Mutating a nanobody against an XRE family transcriptional regulator

The target is an XRE family transcriptional regulator from Thermoanaerobacter, possibly a single domain of it: MDGFYSDLEAFGEELKNIRKSLGLSQSDVTEQVFISRDTLRKFENGKVIPKQETLDLLSHLYECKSIASSSHSQTRGTVPFI

The starting nanobody, numbered sequentially along its chain, is: QVQLVESGGGLVQPGGSLRLSCAASGISFRIYFMGWYRQAPGKQRELVARSLSERLTLYADSVKGRFTISRDNDKSTVYLQMNSLKPEDTAVYYCNIFYYLEEPNSIRRSWGQGTQVTVSS

Predicted structure:
Amino acid sequence: MDGFYSDLEAFGEELKNIRKSLGLSQSDVTEQVFISRDTLRKFENGKVIPKQETLDLLSHLYECKSIASSSHSQTRGTVPFI
Amino acid sequence: QVQLVESGGGLVQPGGSLRLSCAASGISFRIYFMGWYRQAPGKQRELVARSLSERLTLYADSVKGRFTISRDNDKSTVYLQMNSLKPEDTAVYYCNIFYYLEEPNSIRRSWGQGTQVTVSS
Repeated sequence: MDGFYSDLEAFGEELKNIRKSLGLSQSDVTEQVFISRDTLRKFENGKVIPKQETLDLLSHLYECKSIASSSHSQTRGTVPFI
Repeated sequence: QVQLVESGGGLVQPGGSLRLSCAASGISFRIYFMGWYRQAPGKQRELVARSLSERLTLYADSVKGRFTISRDNDKSTVYLQMNSLKPEDTAVYYCNIFYYLEEPNSIRRSWGQGTQVTVSS
């Protein structure tokens, strides 16, 4: 049992799961966002709270990758976000 | 302290629809992620849908095309529209948020109490 799992660790795991659900490696992310892979690992392991601007850059990257992965014909009817 | 108020669960026949709501309230917080999880008897809690921003939404494969998450940031409320419901959607549905507190500069998670959704013929 992981009885000492912190909320920051859970948040980091959510970030990791988002990346994995999009089929991205850590290197895929760090090639597009100017942070080290070690820094991304610390975010995903809940060791460091990302600064807001860094989180915004990650969110933007993941939004772009999410849209690209769902561009199949007739898919979802999702309107691209600004 | 952040409080979550869930509503919208119930009993519905296969093919039916339900709309879940979850409103977050409290002092001096900023919401990062909002979403829905579910747990069926004897199964692990699983992610159903997550809204990471107004533009970034993720769904479990089992609900894609049938469920739609949306959020109203002004009301700190997340919704789950559930269409074409199946018996395997039967579970307790939990609202979940991650939020940020500037003091003491922390990320916190809050869960709702859960609302039962039952899809039965």

All structures and outcomes here come from computational prediction, not measurement, and real binding may differ.

The first trial, Y32L+L52Y, is expected to help. In CDR1, Leu32 keeps the tyrosine's packing against the target's Phe11 and Leu55 but gives up its hydrogen bond to Gln52. In CDR2, Tyr52 still meets the target's Ile18, as leucine did, and also reaches Ile82 and Glu14. It hydrogen-bonds to that glutamate, while the binder's framework Tyr37 ceases to. A tyrosine can serve both nonpolar and charged neighbors, but the gain cannot be assigned to either mutation alone. Both enter the working design.

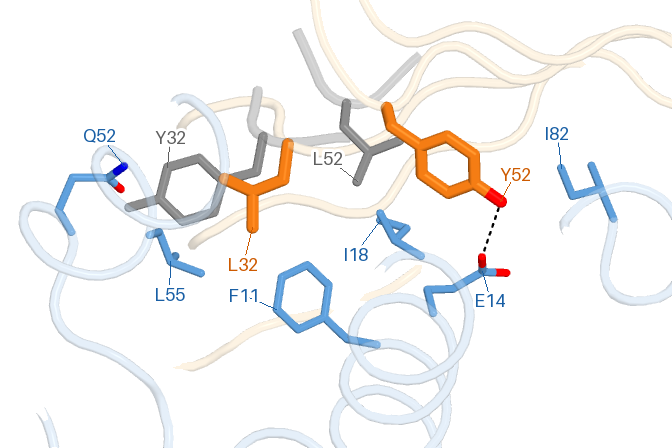
Y32L+L52Y near the target's Phe11, Glu14, Ile18 and Leu55, with old side chains in gray, new ones in orange and target residues in blue. These views use one predicted model apiece and draw its polar contacts as dashes; the description keeps to bonds found in a majority of the models.

With F98Y, the modelled interaction stays about the same. This CDR3 ring lies against Ala10, Phe11 and Glu14 on a target helix, with or without the hydroxyl. The added group finds no hydrogen-bond partner there, which suggests that the ring does the work. Phe98 stays.

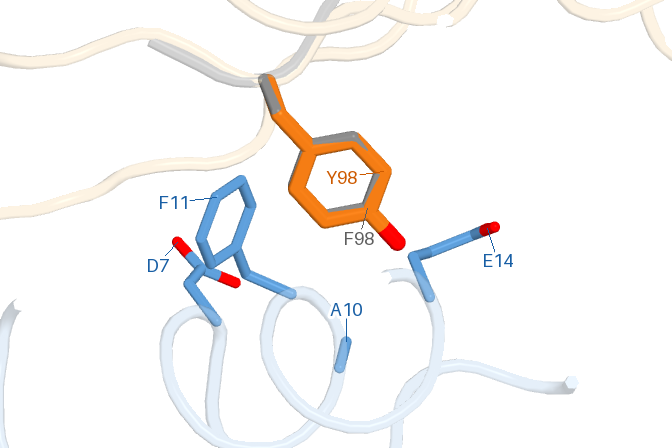
F98Y beside the target's Ala10, Phe11 and Glu14.

R30N+F98Y likewise makes little predicted difference. Tyr98 again preserves the ring's contacts. In CDR1, Asn30 keeps the arginine's hydrogen bond to the target's Gln52, but loses the packing against it and a salt bridge to the target's Asp56. Since F98Y alone is neutral, that bridge appears to be worth little. Neither mutation is kept.

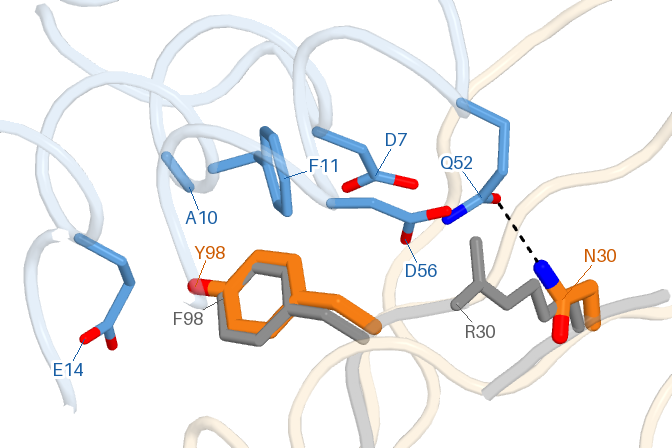
R30N+F98Y with the target's Phe11, Glu14, Gln52 and Asp56.

The next trial, I107P, is expected to hurt. Ile107 in CDR3 rests on a hydrophobic patch formed by the target's Leu8, Phe11 and Ile49. Proline touches the same residues, but the nanobody shifts on the target. Proline restricts the backbone and lacks isoleucine's projecting branch, so it may fit the patch less well. Isoleucine is retained.

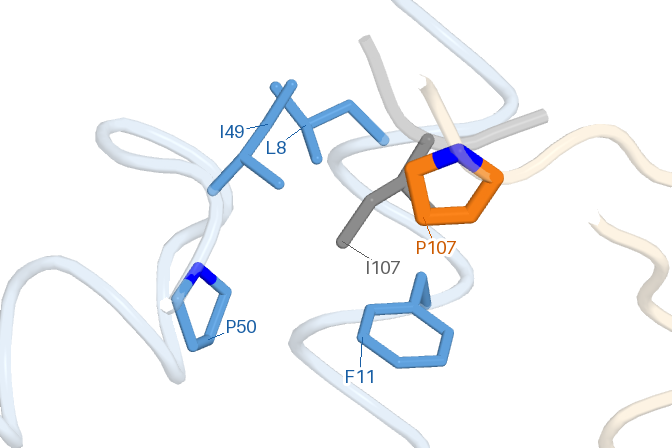
I107P against the target's Leu8, Phe11 and Ile49.

S53K leaves the modelled interaction essentially unchanged. Ser53 in CDR2 hydrogen-bonds to the target's Glu63, whereas lysine lies against Ser59 and Glu63 without forming a salt bridge. The binder's nearby Arg55 loses its own bridge to Glu63 and gains a backbone hydrogen bond with the target's Ser66. Placing a positive charge near an acid does not guarantee an ion pair, and the serine stays.

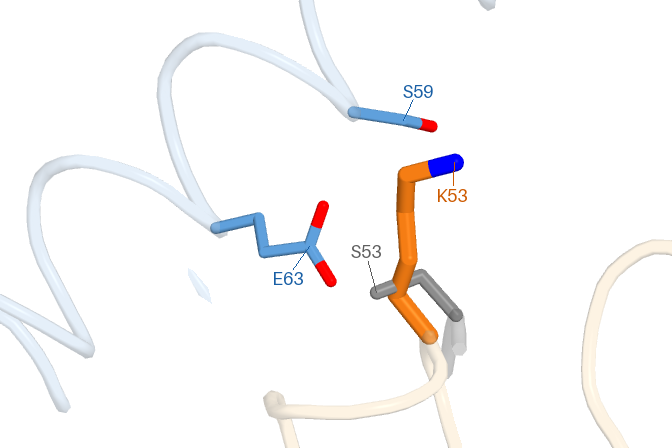
S53K near the target's Ser59 and Glu63.

With F33E, the modelled interaction gets weaker. Phe33 in CDR1 covers the target's Phe11, Glu14 and Ile18. Glutamate keeps only the packing on Phe11 and brings its negative charge close to that of Glu14. The binder moves, and its Arg109 loses a salt bridge to the target's Asp7. Lost nonpolar surface and charge repulsion probably both contribute, and the mutation is dropped.

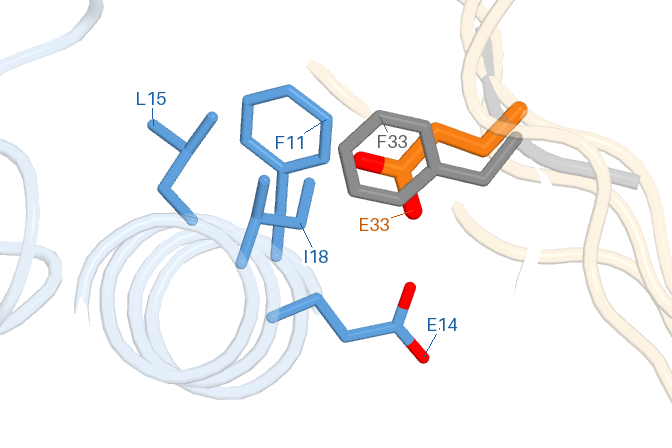
F33E among the target's Phe11, Glu14, Leu15 and Ile18.

F98K is expected to hurt badly. The prediction no longer settles on a reliable binding arrangement, so the lysine's contacts are unknown. Although the target's Glu14 might seem a good partner for it, the original ring also covers Ala10 and Phe11. Given that tyrosine is tolerated, the likely need is a broad, flat surface that a flexible, charged chain cannot supply. The working design keeps Phe98.

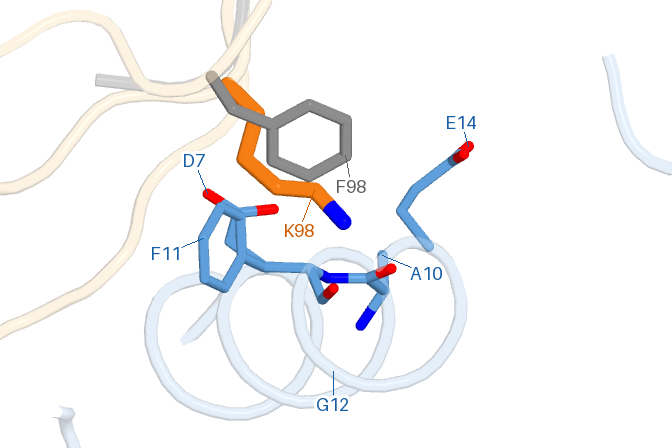
F98K overlaid on the working design's pose, near the target's Ala10, Phe11 and Glu14.

Under L32F+Y52L, the modelled interaction weakens. Phe32 meets the target's Phe11 and Leu55, just as leucine does. Leu52, however, leaves the tyrosine's partners Glu14, Ile18 and Ile82 and only grazes the target's Leu55 and Ser59. The binder is displaced, and its Ser53 loses hold of the target's Glu63. Either the greater bulk at 32 or the shorter reach at 52 could be responsible, and neither change is adopted.

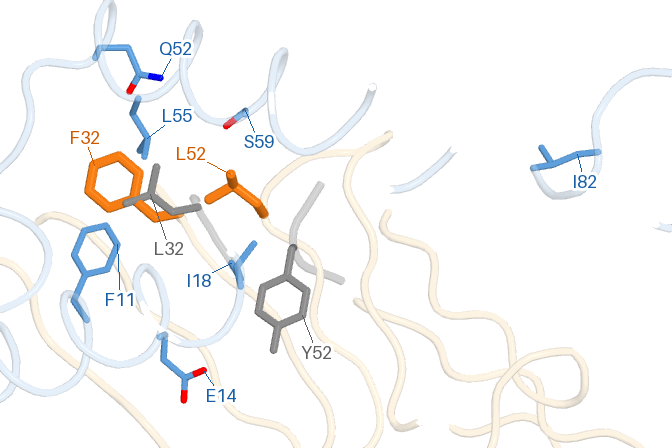
L32F+Y52L with the target's Phe11, Glu14, Ile18, Leu55 and Ser59.

Y52E is expected neither to help nor to hurt. The glutamate gives up the hydrogen bond to the target's Glu14 and the tyrosine's packing, and merely brushes Ile18 and Ser59. The contacts do not explain why this costs so little. The result does show that Tyr52 is dispensable in the model, and hints that Leu32 matters in the earlier paired trials. Tyr52 nevertheless stays.

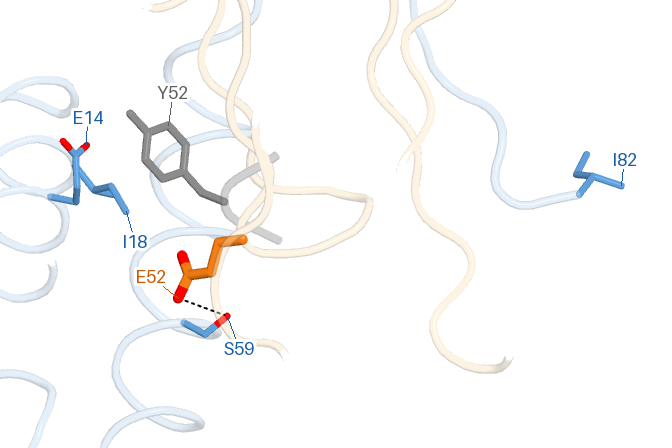
Y52E near the target's Glu14, Ile18, Ser59 and Ile82.

With R55K+N105D, the modelled interaction gets stronger. Lys55 in CDR2 still lies against the target's Glu63, but without the arginine's salt bridge. Asp105 in CDR3, like the asparagine before it, makes only glancing contact with the target's Ile49. The nanobody settles into a different position, and its Tyr100 comes away from Ile49. These contacts offer no clear reason for the gain, and neither mutation is tested alone. Both join the working design.

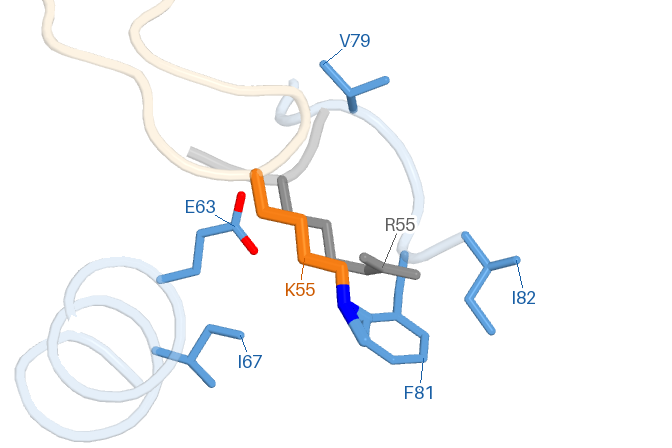
R55K beside the target's Glu63, Ile67 and Phe81.

For I107R+R108Q, the modelled interaction becomes much weaker, and no dependable placement of the binder emerges. In the working design, Ile107 sits on the target's Leu8, Phe11 and Ile49, while Arg108 only skims Asp7. Forcing a charge onto that hydrophobic patch is the likelier cause, although removing a positive charge near Asp7 may add to it. The pair is discarded.

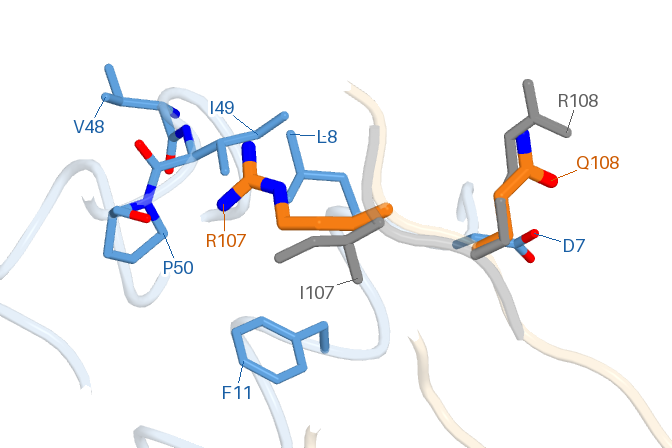
I107R+R108Q superimposed on the working design's pose, with the target's Asp7, Leu8, Phe11 and Ile49.

R50V+S53A is expected to hurt. Both positions are in CDR2, and each mutation removes a polar link to a target glutamate. Val50 loses the arginine's salt bridge to Glu14 and makes no consistent contact, while Ala53 has no hydroxyl to offer Glu63. The binder shifts, and the bridge from its Arg109 to the target's Asp7 also goes. The damage cannot be divided between the two mutations, and both are set aside.

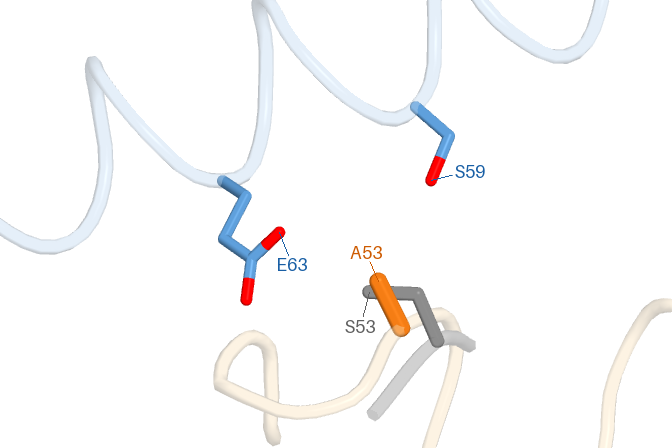
S53A next to the target's Ser59 and Glu63.

R50L has no appreciable effect on the modelled interaction. Again the binder moves, and the salt bridges to the target's Glu14 and Asp7 disappear, but leucine is long enough to pack against Glu14. Those lost bridges are therefore unlikely to explain the previous trial on their own. Nonpolar contact with the glutamate may substitute for charge pairing. With nothing gained, Arg50 remains.

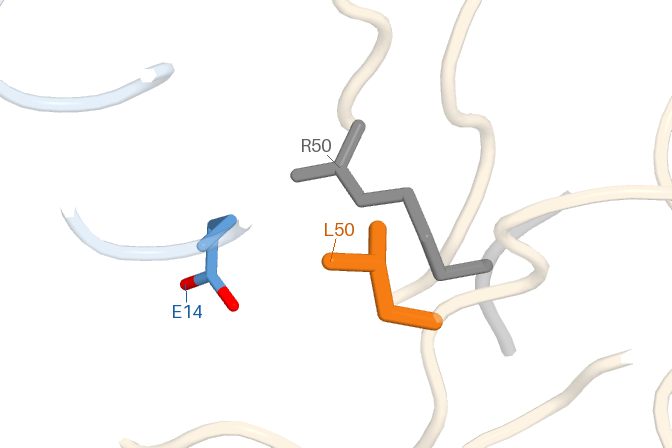
R50L alongside the target's Glu14.

F33I+Y59H weakens the modelled interaction. Ile33 touches the target's Phe11 and Glu14, as the phenylalanine does, but the binder changes position. Residue 59 in CDR2 has no lasting contact with the target as either tyrosine or histidine. The loss of the ring at 33 is thus the more plausible cause, in line with F33E, though an indirect effect of His59 is possible. The working design is unchanged.

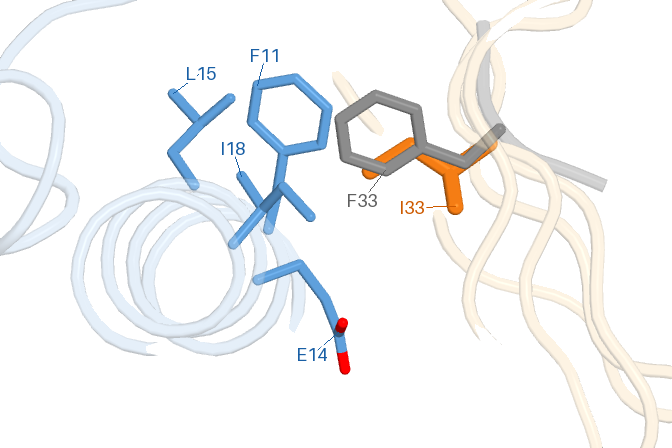
F33I with the target's Phe11, Glu14, Leu15 and Ile18.

L56M+I107T is expected to hurt severely, leaving the prediction without a trustworthy docked arrangement. Leu56 in CDR2 normally nestles against the target's Ile18 and Tyr62, and methionine is a fairly conservative replacement. Threonine at 107 is smaller than isoleucine and carries a hydroxyl toward the target's Leu8, Phe11 and Ile49. The other results at 107 point to that mutation, but Met56 cannot be cleared. Neither is carried forward.

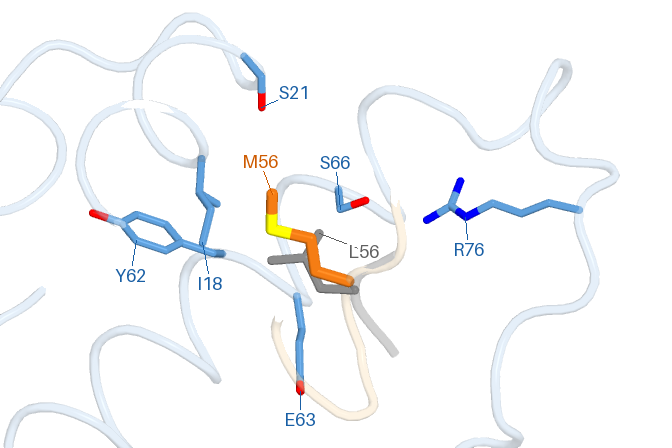
L56M laid onto the working design's pose, near the target's Ile18, Tyr62 and Glu63.

With Y100R, the modelled interaction strengthens. By this stage Tyr100 in CDR3 has no stable contact with the target. Arginine hydrogen-bonds to the backbone of the target's Pro50 and to Gln52, and also packs against Gln52, while the binder's Arg30 gives up its hydrogen bond to that residue. A long side chain tipped with hydrogen-bond donors seems well suited to this junction of loop and helix. Arg100 enters the working design.

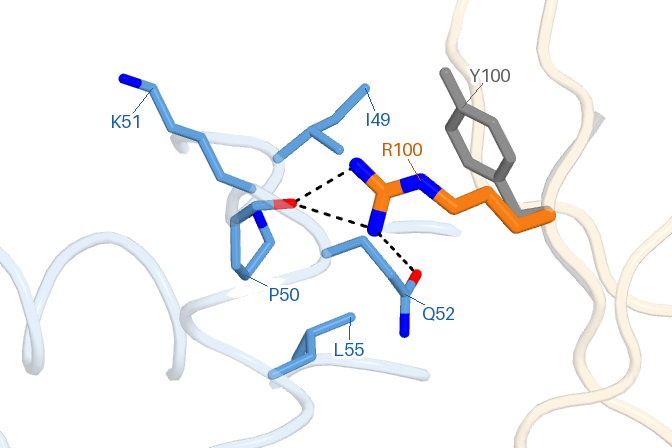
Y100R with the target's Ile49, Pro50, Lys51 and Gln52.

S53T leaves the modelled interaction much as it was. Threonine preserves the serine's hydrogen bond to the target's Glu63 and adds some packing there, while the binder's Arg50 stops packing against the target's Glu14. The extra methyl group appears to be tolerated without net benefit, so Ser53 is kept.

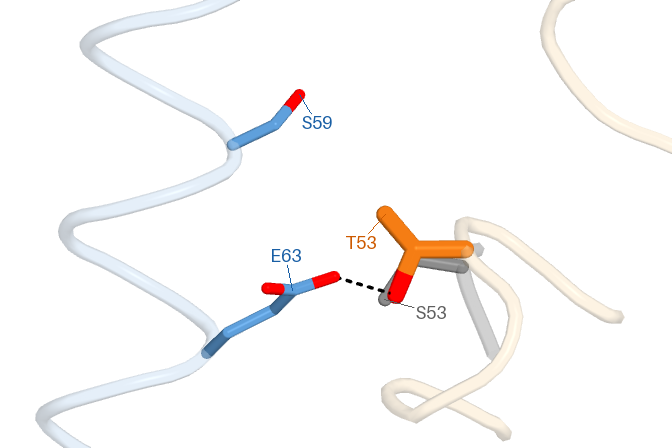
S53T close to the target's Ser59 and Glu63.

The best design overall carries Y32L+L52Y+R55K+Y100R+N105D. It is predicted to interact far more favorably than the starting nanobody, and its interface is modelled with confidence. Its sequence is: QVQLVESGGGLVQPGGSLRLSCAASGISFRILFMGWYRQAPGKQRELVARSYSEKLTLYADSVKGRFTISRDNDKSTVYLQMNSLKPEDTAVYYCNIFYRLEEPDSIRRSWGQGTQVTVSS

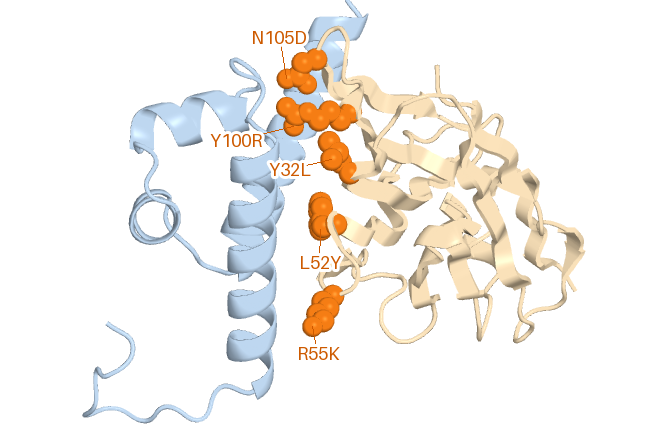
The whole final complex, with the target in pale blue, the binder in pale orange and side chains that differ from the start as orange spheres.

Above all, the predictions favor close nonpolar cover around the target's Phe11. The binder supplies it with phenylalanine at 33, an aromatic ring at 98, where phenylalanine and tyrosine both serve, and isoleucine at 107, which also spans the target's Leu8 and Ile49. Leucine at 32 adds to this cover, though it is only ever assessed together with a change at 52.

Around that core, the clearest predicted gain from a single mutation comes from arginine at 100, bonding to the target's Gln52 and the backbone of Pro50. Lysine at 55 and aspartate at 105 are favored as a pair. Leu56 against the target's Tyr62, and Arg108 and Arg109 against its Asp7, complete the modelled interface, although their individual worth is unresolved. Other positions are more forgiving: 50 accepts arginine or leucine, 52 tyrosine or glutamate, and 53 serine, threonine or lysine. Several salt bridges can be lost at little predicted cost.

What the predictions disfavor is a charge in place of the ring at 33 or 98, any of the tested replacements for isoleucine at 107, and shortening 50 and 53 together so that both lose their hold on the target's glutamates.